# Fitting a helical minibinder to an acidic, aromatic site on a barstar-domain protein

The site posed a problem of mixed chemistry. Exposed aromatic and aliphatic side chains lay among many carboxylates, so a binder had to cover greasy surface without stripping water from charges it could not compensate. The target was a barstar (barnase inhibitor) domain-containing protein from Psychrobacter, and the sequence may represent just one domain of it.

Target sequence: MNNYDYKIGKLNGILEAFQWVNSKTNYGYDFTIEILSGNDDLKKLATDHLKHLYPNATVHSKPIENWRDEFSKKLQEWLFEYIQIDIDPLNSHNKLQHINSGFTLFDIKSREHFINNFCDDLEDALGVVEVISVNIETDEWYEAYWHDFAFKGKNGAVFIHLGVSD

Starting binder, 77 residues: MRFLRFLLPVLKKALKKAEDGEKPDLAEKIRKLIEKIKEFLSKYNDSGGDFSPEAMKEYQKLVREAFEIILEFLRSQ

Co-folded model of the target and the binder:
């Protein structure tokens, strides 16, 4: 296993652990990193990736200038904040739930450190050069809500999916 | 459709807290979204999970609005 595949696999494993921990109700999160193969530009790599499963889809993309800020914000939302919808976010006992649930392993500072370390490791693995946000439009079922990203770096390209379905 | 039905009690609780906290702009956003969800559920009396493309897109839009407004509410606390 080369160093790149190992590093990406580790990051994907971290996301899969969070999807399991966060899936506490009758709806399921799906958090993945997938290696994109090929020598095409990033938009084509991402489009071909999605059209493999959704051939009739239209795939939109938008460049991200400050990927670190935008991606870390979405990671925080998907890994730590959206799961509060499943818990009683309006109850003063949220502190007690934080102690007794998977996300209570991290206070706010620990969440920030974790997100920063994840982004540092992603940068180290890829040598990031370009990031786009990706949005699929299709008449087939995809997800209930999602954010997709594609990253191209010196070492390769990846597609990152953060989503939830019924 | 179970996801939207699950979200209604959460949104109603958020509405009450926004009203009690004297946040009328947020409360109005939540109230409007609750009405949109109720209208969607009334219009699409479906238990099978399959949608027309139009219904699916409306469902996805309502879920997005709900996630975004609940985050706005949580961050306002």
């Amino acid at each position: 296993m080369n160093n790149y595949d190992y590093k990406i696999g580790k990051l994907n494993g971290i996301l899969e652990a969070f999807q399991w921990v966060n899936s506490k109700t009758n709806y399921g999160y799906d958090f993945t990193i997938e290696i994109l193969s090929g020598n095409d530009d990033l938009k084509k790599l991402a489009t071909d990736h999605l059209k493999h499963l959704y051939p009739n889809a239209t795939v939109h993309s938008k460049p991200i200038e400050n990927w670190r800020d935008e991606f870390s914000k979405k990671l925080q939302e998907w890994l730590f904040e959206y799961i509060q919808i499943d818990i009683d976010p309006l109850n003063s006992h949220n502190k007690l739930q934080h102690i007794n649930s998977g996300f209570t392993l991290f206070d706010i500072k620990s969440r920030e450190h974790f997100i920063n370390n994840f982004c540092d490791d992603l940068e180290d693995a890829l040598g990031v050069v370009e990031v786009i946000s990706v949005n699929i439009e299709t008449d087939e079922w995809y997800e209930a809500y999602w954010h997709d990203f594609a990253f191209k770096g010196k070492n390769g390209a990846v597609f990152i999916h953060l989503g939830v379905s019924d | 459709m179970r996801f939207l039905r699950f979200l209604l009690p959460v949104l109603k609780k958020a509405l009450k807290k926004a009203e009690d906290g004297e946040k009328p702009d947020l409360a109005e956003k939540i109230r409007k979204l609750i009405e949109k969800i109720k209208e969607f559920l009334s219009k699409y009396n479906d238990s099978g999970g399959d949608f027309s493309p139009e219904a699916m897109k409306e469902y996805q839009k309502l879920v997005r609005e709900a996630f975004e407004i609940i985050l706005e509410f949580l961050r306002s606390q």

Every structure and every verdict on binding here is a prediction from a modelled interface, not a measurement.

In the starting model, the binder's helix 3 ran from the target's Asp139–Trp141 loop, across Ala144 and Tyr145, to the helical stretch carrying Glu77, Glu81 and Tyr82. The binder's helix 1 lay alongside, near the target's Tyr27 and the loop beginning at Ile85. Each step made one or two substitutions in the baseline, the best binder so far, and was compared with it.

## The two contacting helices

Step 1, Lys57→Thr/Tyr59→Trp, was predicted to be severely deleterious. In the baseline, Lys57 formed a salt bridge with the target's Asp139, while Tyr59 lay against the target's Trp141 and hydrogen-bonded to Asp166. Threonine is short and uncharged, and tryptophan is bulkier than tyrosine and lacks its hydroxyl, so both polar links were plausibly at risk. The variant could not be placed reliably on the target, and neither substitution could be blamed alone.

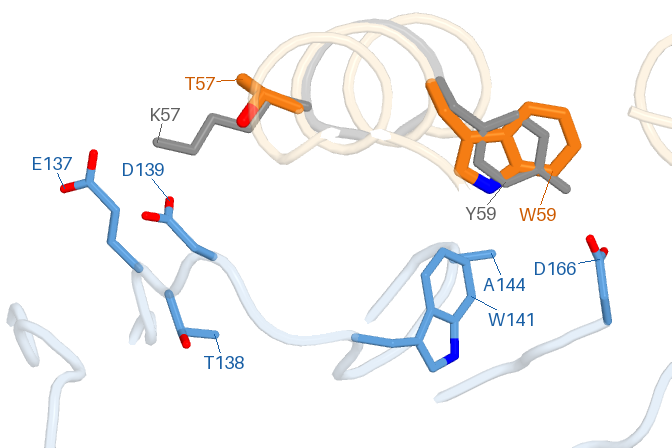
Lys57→Thr/Tyr59→Trp, laid onto the earlier design's pose near the target's Asp139, Trp141 and Asp166, with old side chains gray, new ones orange and target residues blue. Dashes in these pictures mark polar contacts in a single prediction; only those that persist from model to model count as bonds in the text.

Step 2, Phe6→Asn, was predicted to be neutral. The phenylalanine, in helix 1, had rested on the target's Tyr27 and Asp86, whereas the asparagine made a hydrogen bond to Tyr27. A large ring was apparently dispensable at this partly polar spot. With nothing gained, the baseline kept Phe6.

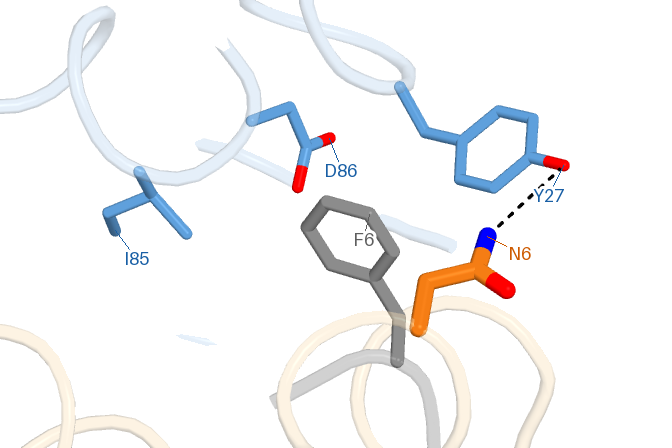
Phe6→Asn beside the target's Tyr27, Ile85 and Asp86.

In step 3, Pro53→Ile/Glu68→Tyr, predicted binding was far weaker. Both positions were in helix 3, where Pro53 had sat against the target's Asp139 and Glu68 had only grazed Tyr145. No trustworthy bound arrangement emerged, and the old contacts did little to explain so large a loss. Proline often suits the start of a helix, so its removal may have mattered, as may the added bulk at 68.

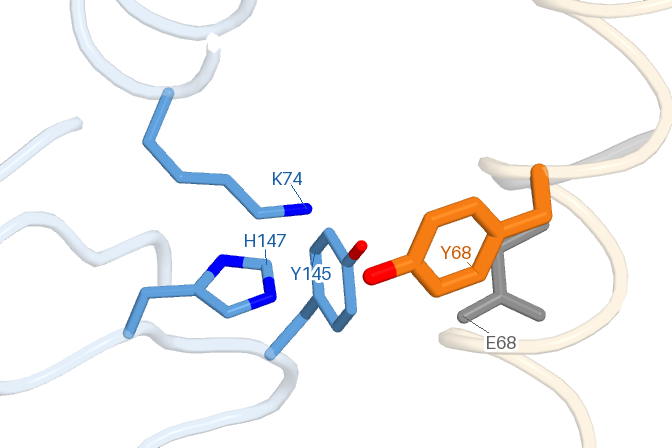
Glu68→Tyr, laid onto the earlier design's pose near the target's Lys74, Tyr145 and His147.

Step 4, Tyr59→Arg/Leu71→Glu, was predicted to diminish binding sharply, again leaving the binder's placement uncertain. Leu71 had nestled against the target's Glu77, Glu81 and Tyr82. A glutamate there would bring negative charge up to those carboxylates and give Tyr82 a poorer partner. That was a plausible cause, but the loss of the Tyr59 ring from Trp141 could also have contributed.

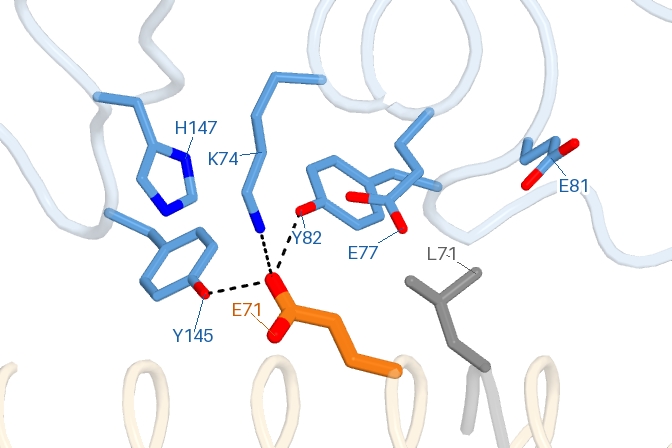
Leu71→Glu among the target's Glu77, Glu81, Tyr82 and Tyr145.

## The target's Asp139–Trp141 loop

Step 5, Lys57→Val, was predicted to be harmful. The salt bridge to the target's Asp139 disappeared, and valine found no lasting contact in its place. As a lone substitution, it pointed to a need for reach and positive charge at 57, although valine's poor fit to helices may have added to the cost. It also suggested that the threonine had been part of the trouble in step 1.

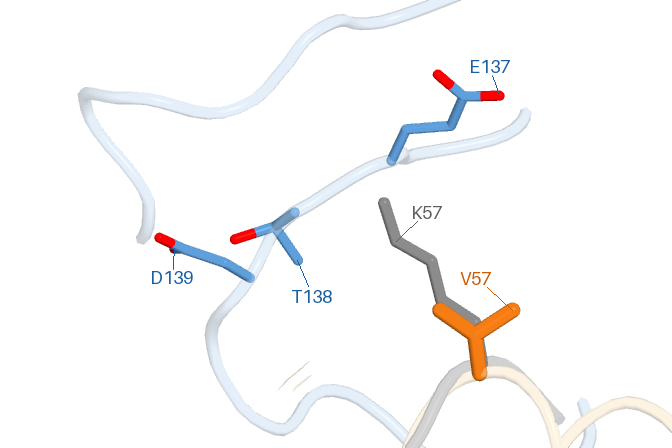
Lys57→Val opposite the target's Glu137, Thr138 and Asp139.

With Met56→Tyr, step 6 gave what was expected to be a weaker binder. Methionine had stretched along the target's Asp139, Glu140 and Trp141, but tyrosine touched only Trp141. A new contact between the binder's Phe3 and the target's Asp166 did not make up the difference. A flexible chain probably followed this loop better than a rigid ring could.

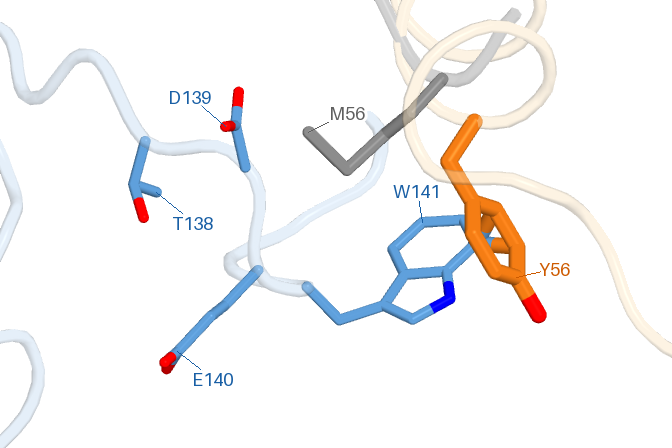
Met56→Tyr against the target's Asp139, Glu140 and Trp141.

## Around the target's Ile85 and its flanking carboxylates

Step 7, Phe6→Asn/Val10→Thr, was predicted to be beneficial, and both substitutions entered the baseline. Asn6 gave up the ring's contacts with the target's Tyr27 and Asp86 and this time had no consistent partner. Thr10 merely brushed Ile85, as valine had, so the contacts did not account for the gain. Since Phe6→Asn alone had been neutral, the threonine or the combination seemed responsible, perhaps because a more polar face on helix 1 suited the acidic loop opposite.

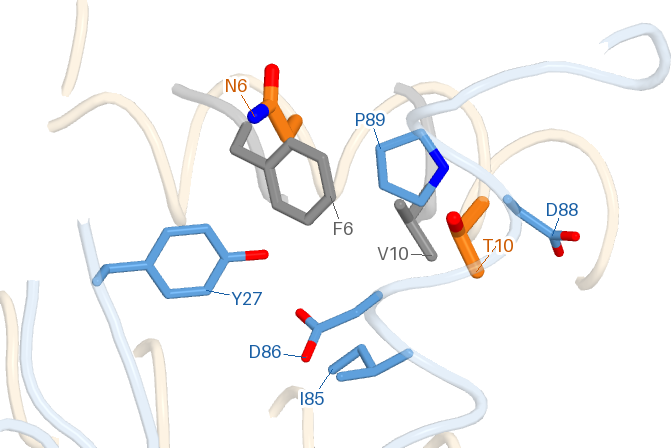
Phe6→Asn/Val10→Thr near the target's Tyr27, Ile85, Asp86 and Asp88.

Step 8, Lys13→Ile/Tyr59→Arg, was predicted to be strongly deleterious. In helix 1, the salt bridge from Lys13 to the target's Asp88 gave way to a nonpolar contact with Pro89. Arg59 still lay on the target's Trp141 and formed a salt bridge with Asp166, which looked attractive but did not rescue the variant. Every replacement of Tyr59 had now accompanied a large loss, though always alongside another substitution.

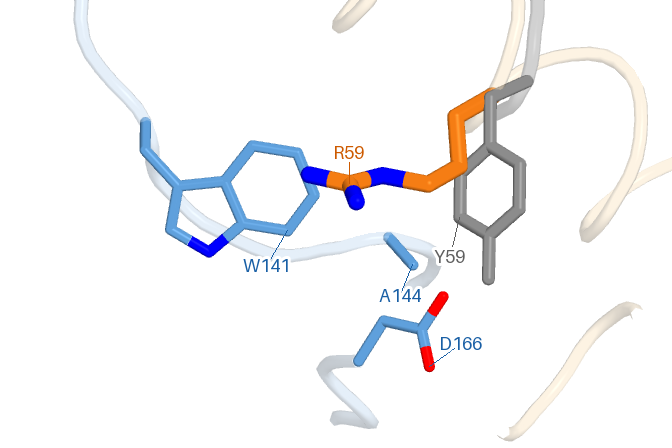
Tyr59→Arg beside the target's Trp141, Ala144 and Asp166.

Leu71→Ile, in step 9, was predicted to be harmless but no improvement, and was not kept. Isoleucine met the same target residues, Glu77, Glu81 and Tyr82, although the binder's Arg75 lost its salt bridge to Glu77. Position 71 apparently tolerated a change of branching when size and hydrophobicity were preserved.

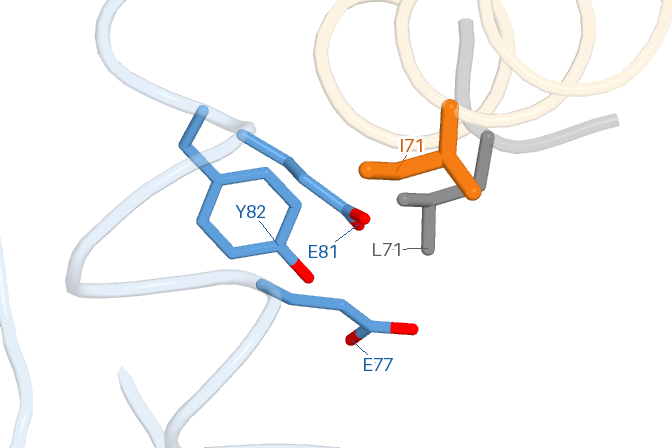
Leu71→Ile against the target's Glu77, Glu81 and Tyr82.

Predicted binding was much weaker after step 10, Leu7→Pro/Arg75→Val, and the model settled on no dependable complex. Leu7 had touched the target's Ile85, and Arg75 had paired with Glu77 and Glu81. Proline lacks the amide hydrogen needed within a helix and could have distorted helix 1, while valine could neither reach nor neutralize the glutamates. Either change might have been enough.

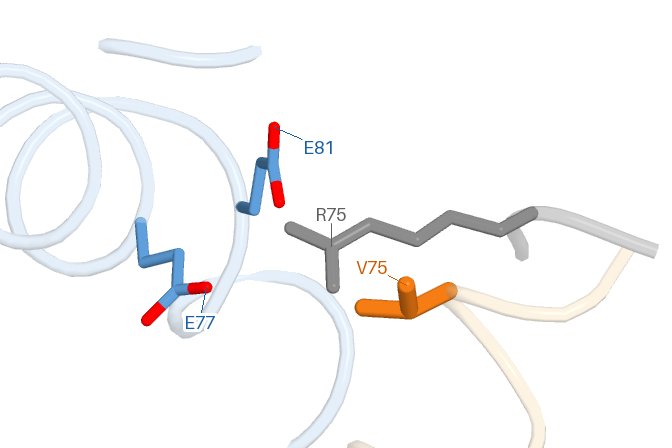
Arg75→Val opposite the target's Glu77 and Glu81.

## The patch around the target's Tyr27, Trp141 and Asp166

Step 11, Phe3→Tyr/Phe51→Tyr, was predicted to diminish binding. Tyr3, in helix 1, kept the contact with the target's Tyr27, added Val164 and made a backbone hydrogen bond to Asp166. In the loop before helix 3, however, Tyr51 only skimmed the Trp141 that phenylalanine had packed against. The loosened ring contact may have outweighed the additions, or either new hydroxyl may have been costly to remove from water.

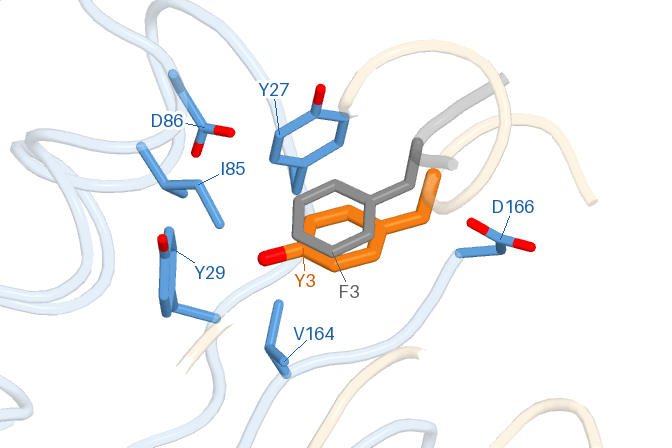
Phe3→Tyr near the target's Tyr27, Val164 and Asp166.

Step 12, Met56→His/Ile70→Leu, was predicted to be harmful. Leu70, in helix 3, kept isoleucine's contact with the target's Ile85. His56, like the earlier tyrosine, touched Trp141 but neither Asp139 nor Glu140. The binder also lost the Phe51 contact with Trp141 and the Lys57 salt bridge to Asp139, while Phe3 picked up Asp166. The losses clustered around position 56, making histidine the likelier cause.

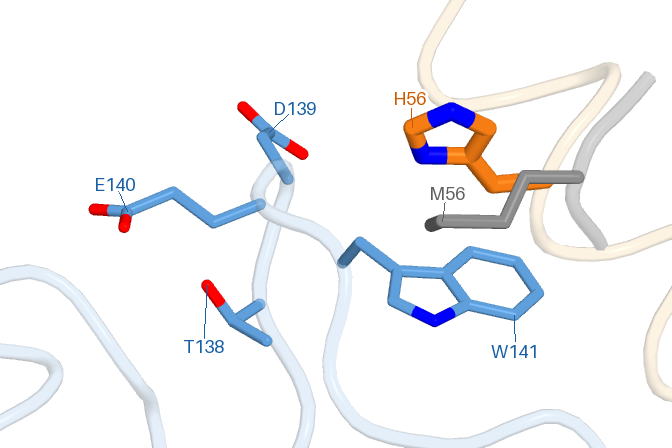
Met56→His beside the target's Asp139, Glu140 and Trp141.

Step 13, Met1→Ile/Arg2→Asn, left predicted binding essentially unchanged, so the baseline stood. Residue 1 hydrogen-bonded to the target's Asp166 through its backbone, which isoleucine did as readily as methionine. Arg2 had been only marginally in touch with Tyr27 and Asp166, and asparagine just grazed the latter. The binder's Phe3 again gained contact with Asp166. The first two side chains seemed to matter little.

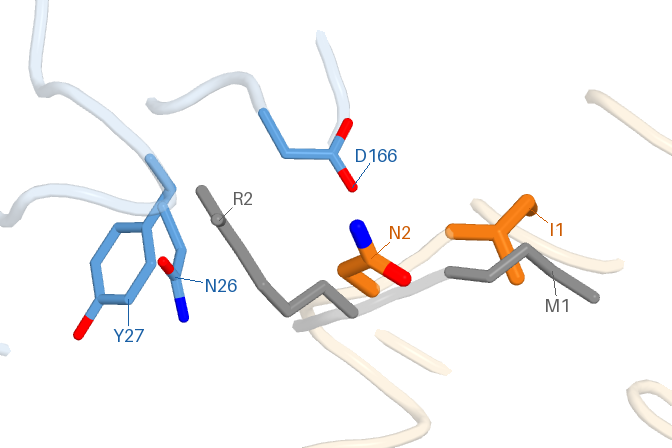
Met1→Ile/Arg2→Asn near the target's Asn26, Tyr27 and Asp166.

## The C-terminal turns of helix 3

Step 14, Ile70→Leu/Leu74→Arg, was predicted to boost binding, and the pair was carried forward. The partners stayed the same, with Leu70 on the target's Ile85 and Arg74 on Gln84, while the binder's Phe3 gained Val164 and Asp166. Arginine can pack with its aliphatic stem while offering positive charge to an acidic neighbourhood, and leucine favors helices more than isoleucine does. Both were reasonable explanations, but no salt bridge appeared at 74 and neither substitution was tested alone.

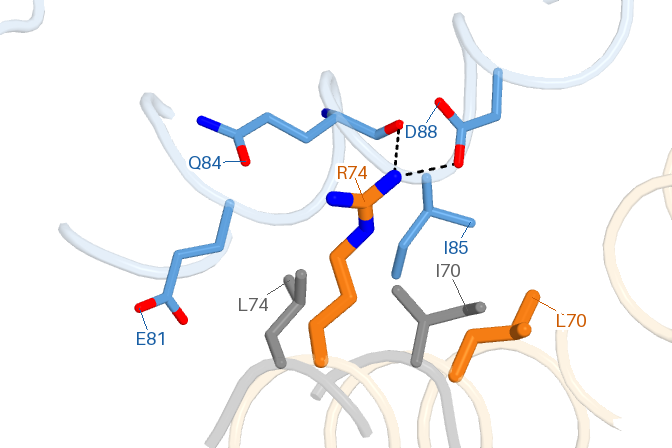
Ile70→Leu/Leu74→Arg near the target's Glu81, Gln84, Ile85 and Asp88.

The variant from step 15, Leu7→Ser/Arg75→Met, was expected to be a weaker binder. Leu7, by then resting on the target's Tyr27, became a serine with no persistent contact. Methionine at 75 escaped a close approach to the like charge of the target's Lys73, but forfeited the salt bridges to Glu77 and Glu81. Elsewhere in the binder, Tyr59 gained packing on Asp166 and Arg74 a hydrogen bond to Gln84, without offsetting the losses. The same two positions had changed in step 10, so their contributions remained entangled.

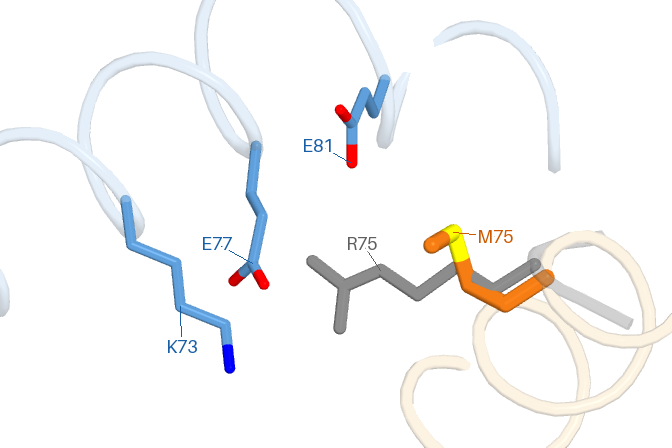
Arg75→Met near the target's Lys73, Glu77 and Glu81.

## Helix 1 and the middle of helix 3

Step 16, Phe3→Leu, was predicted to be helpful and became the baseline. Phenylalanine had touched the target's Tyr27, Ala144, Val164 and Asp166, whereas leucine packed only on Tyr27 and made a backbone hydrogen bond to Asp166. Along the binder, Met1 regained its backbone bond to Asp166, Leu7 met Ile87, and Thr10 hydrogen-bonded to the backbone of Asp86. The smaller side chain probably let helix 1 seat better as a whole. The backbone bond at 3 was unlikely to be the full explanation, since Tyr3 had made it too.

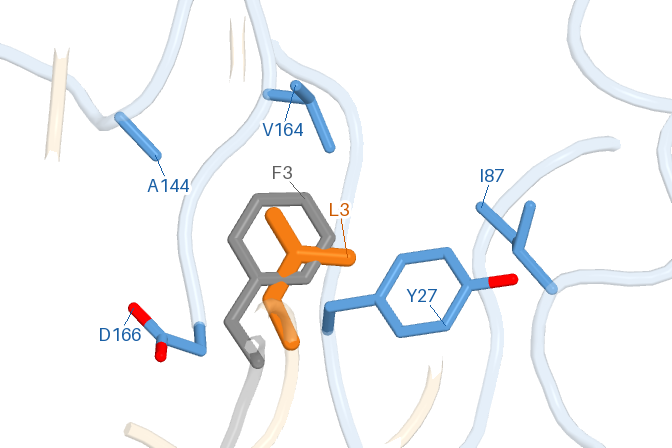
Phe3→Leu among the target's Tyr27, Ile87, Val164 and Asp166.

Step 17, Lys57→Ala/Arg64→Leu, was predicted to be highly deleterious. Alanine lost the salt bridge to the target's Asp139, while Leu64 still lay on Tyr145. In helix 1, Arg2 gained a hydrogen bond to the backbone of the target's Asn26 and Lys13 paired with Asp88, but the Leu7–Ile87 and Thr10–Asp86 contacts vanished. Because alanine suits helices, the result fitted a need for charge at 57. Removing a second positive charge, and any cation–π attraction to Tyr145, may have deepened the loss.

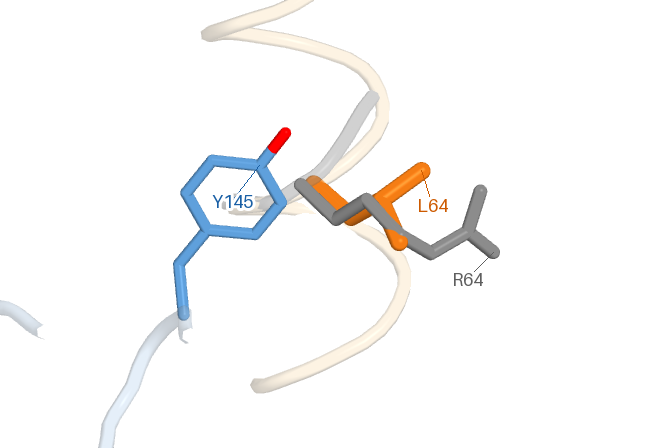
Arg64→Leu against the target's Tyr145.

## The resulting complex

The best design was the one from step 16, carrying Phe3→Leu/Phe6→Asn/Val10→Thr/Ile70→Leu/Leu74→Arg. Its predicted binding was far stronger than that of the starting binder, and its interface was modelled with confidence.

Final binder: MRLLRNLLPTLKKALKKAEDGEKPDLAEKIRKLIEKIKEFLSKYNDSGGDFSPEAMKEYQKLVREAFEILLEFRRSQ

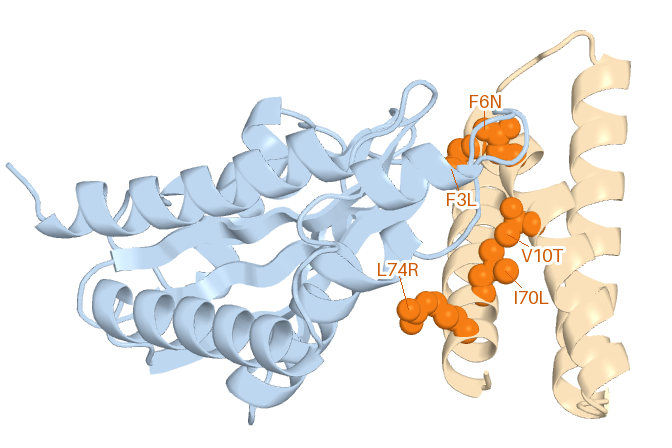
The whole final complex, with the target pale blue, the binder pale orange and the side chains that differ from the start as orange spheres.

## What this target wants from a binder

The predictions favored a helix 3 with a hydrophobic face and positive charge at both ends. At the target's Asp139–Trp141 loop, single substitutions supported lysine at 57 and flexible methionine at 56. Phe51 and Tyr59 on the target's Trp141, and Arg75 between Glu77 and Glu81, also looked worth keeping, though that evidence came from paired changes. Position 71 accepted leucine or isoleucine against the target's Tyr82, and Leu70 with Arg74 suited Ile85 and Gln84. In the middle, Arg64 lay on the target's Tyr145, and the binder's Gln60, Val63 and Phe67 covered the surface around Ala144 and Tyr145 but were never varied.

On helix 1, the predictions favored smaller and more polar side chains: leucine at 3 against the target's Tyr27, and asparagine at 6 together with threonine at 10 along the Asp86–Pro89 loop. Leu7 and Lys13 remained as nonpolar and charged partners for that loop, while the side chains at 1 and 2 appeared flexible in choice.

The models argued against rings at 56 and short, uncharged residues at 57. Less directly, they disfavored replacing Tyr59, putting an acid at 71, removing the charge at 75 and placing proline inside helix 1. A new contact was not enough to predict stronger binding when existing packing or charge pairing was lost along with it.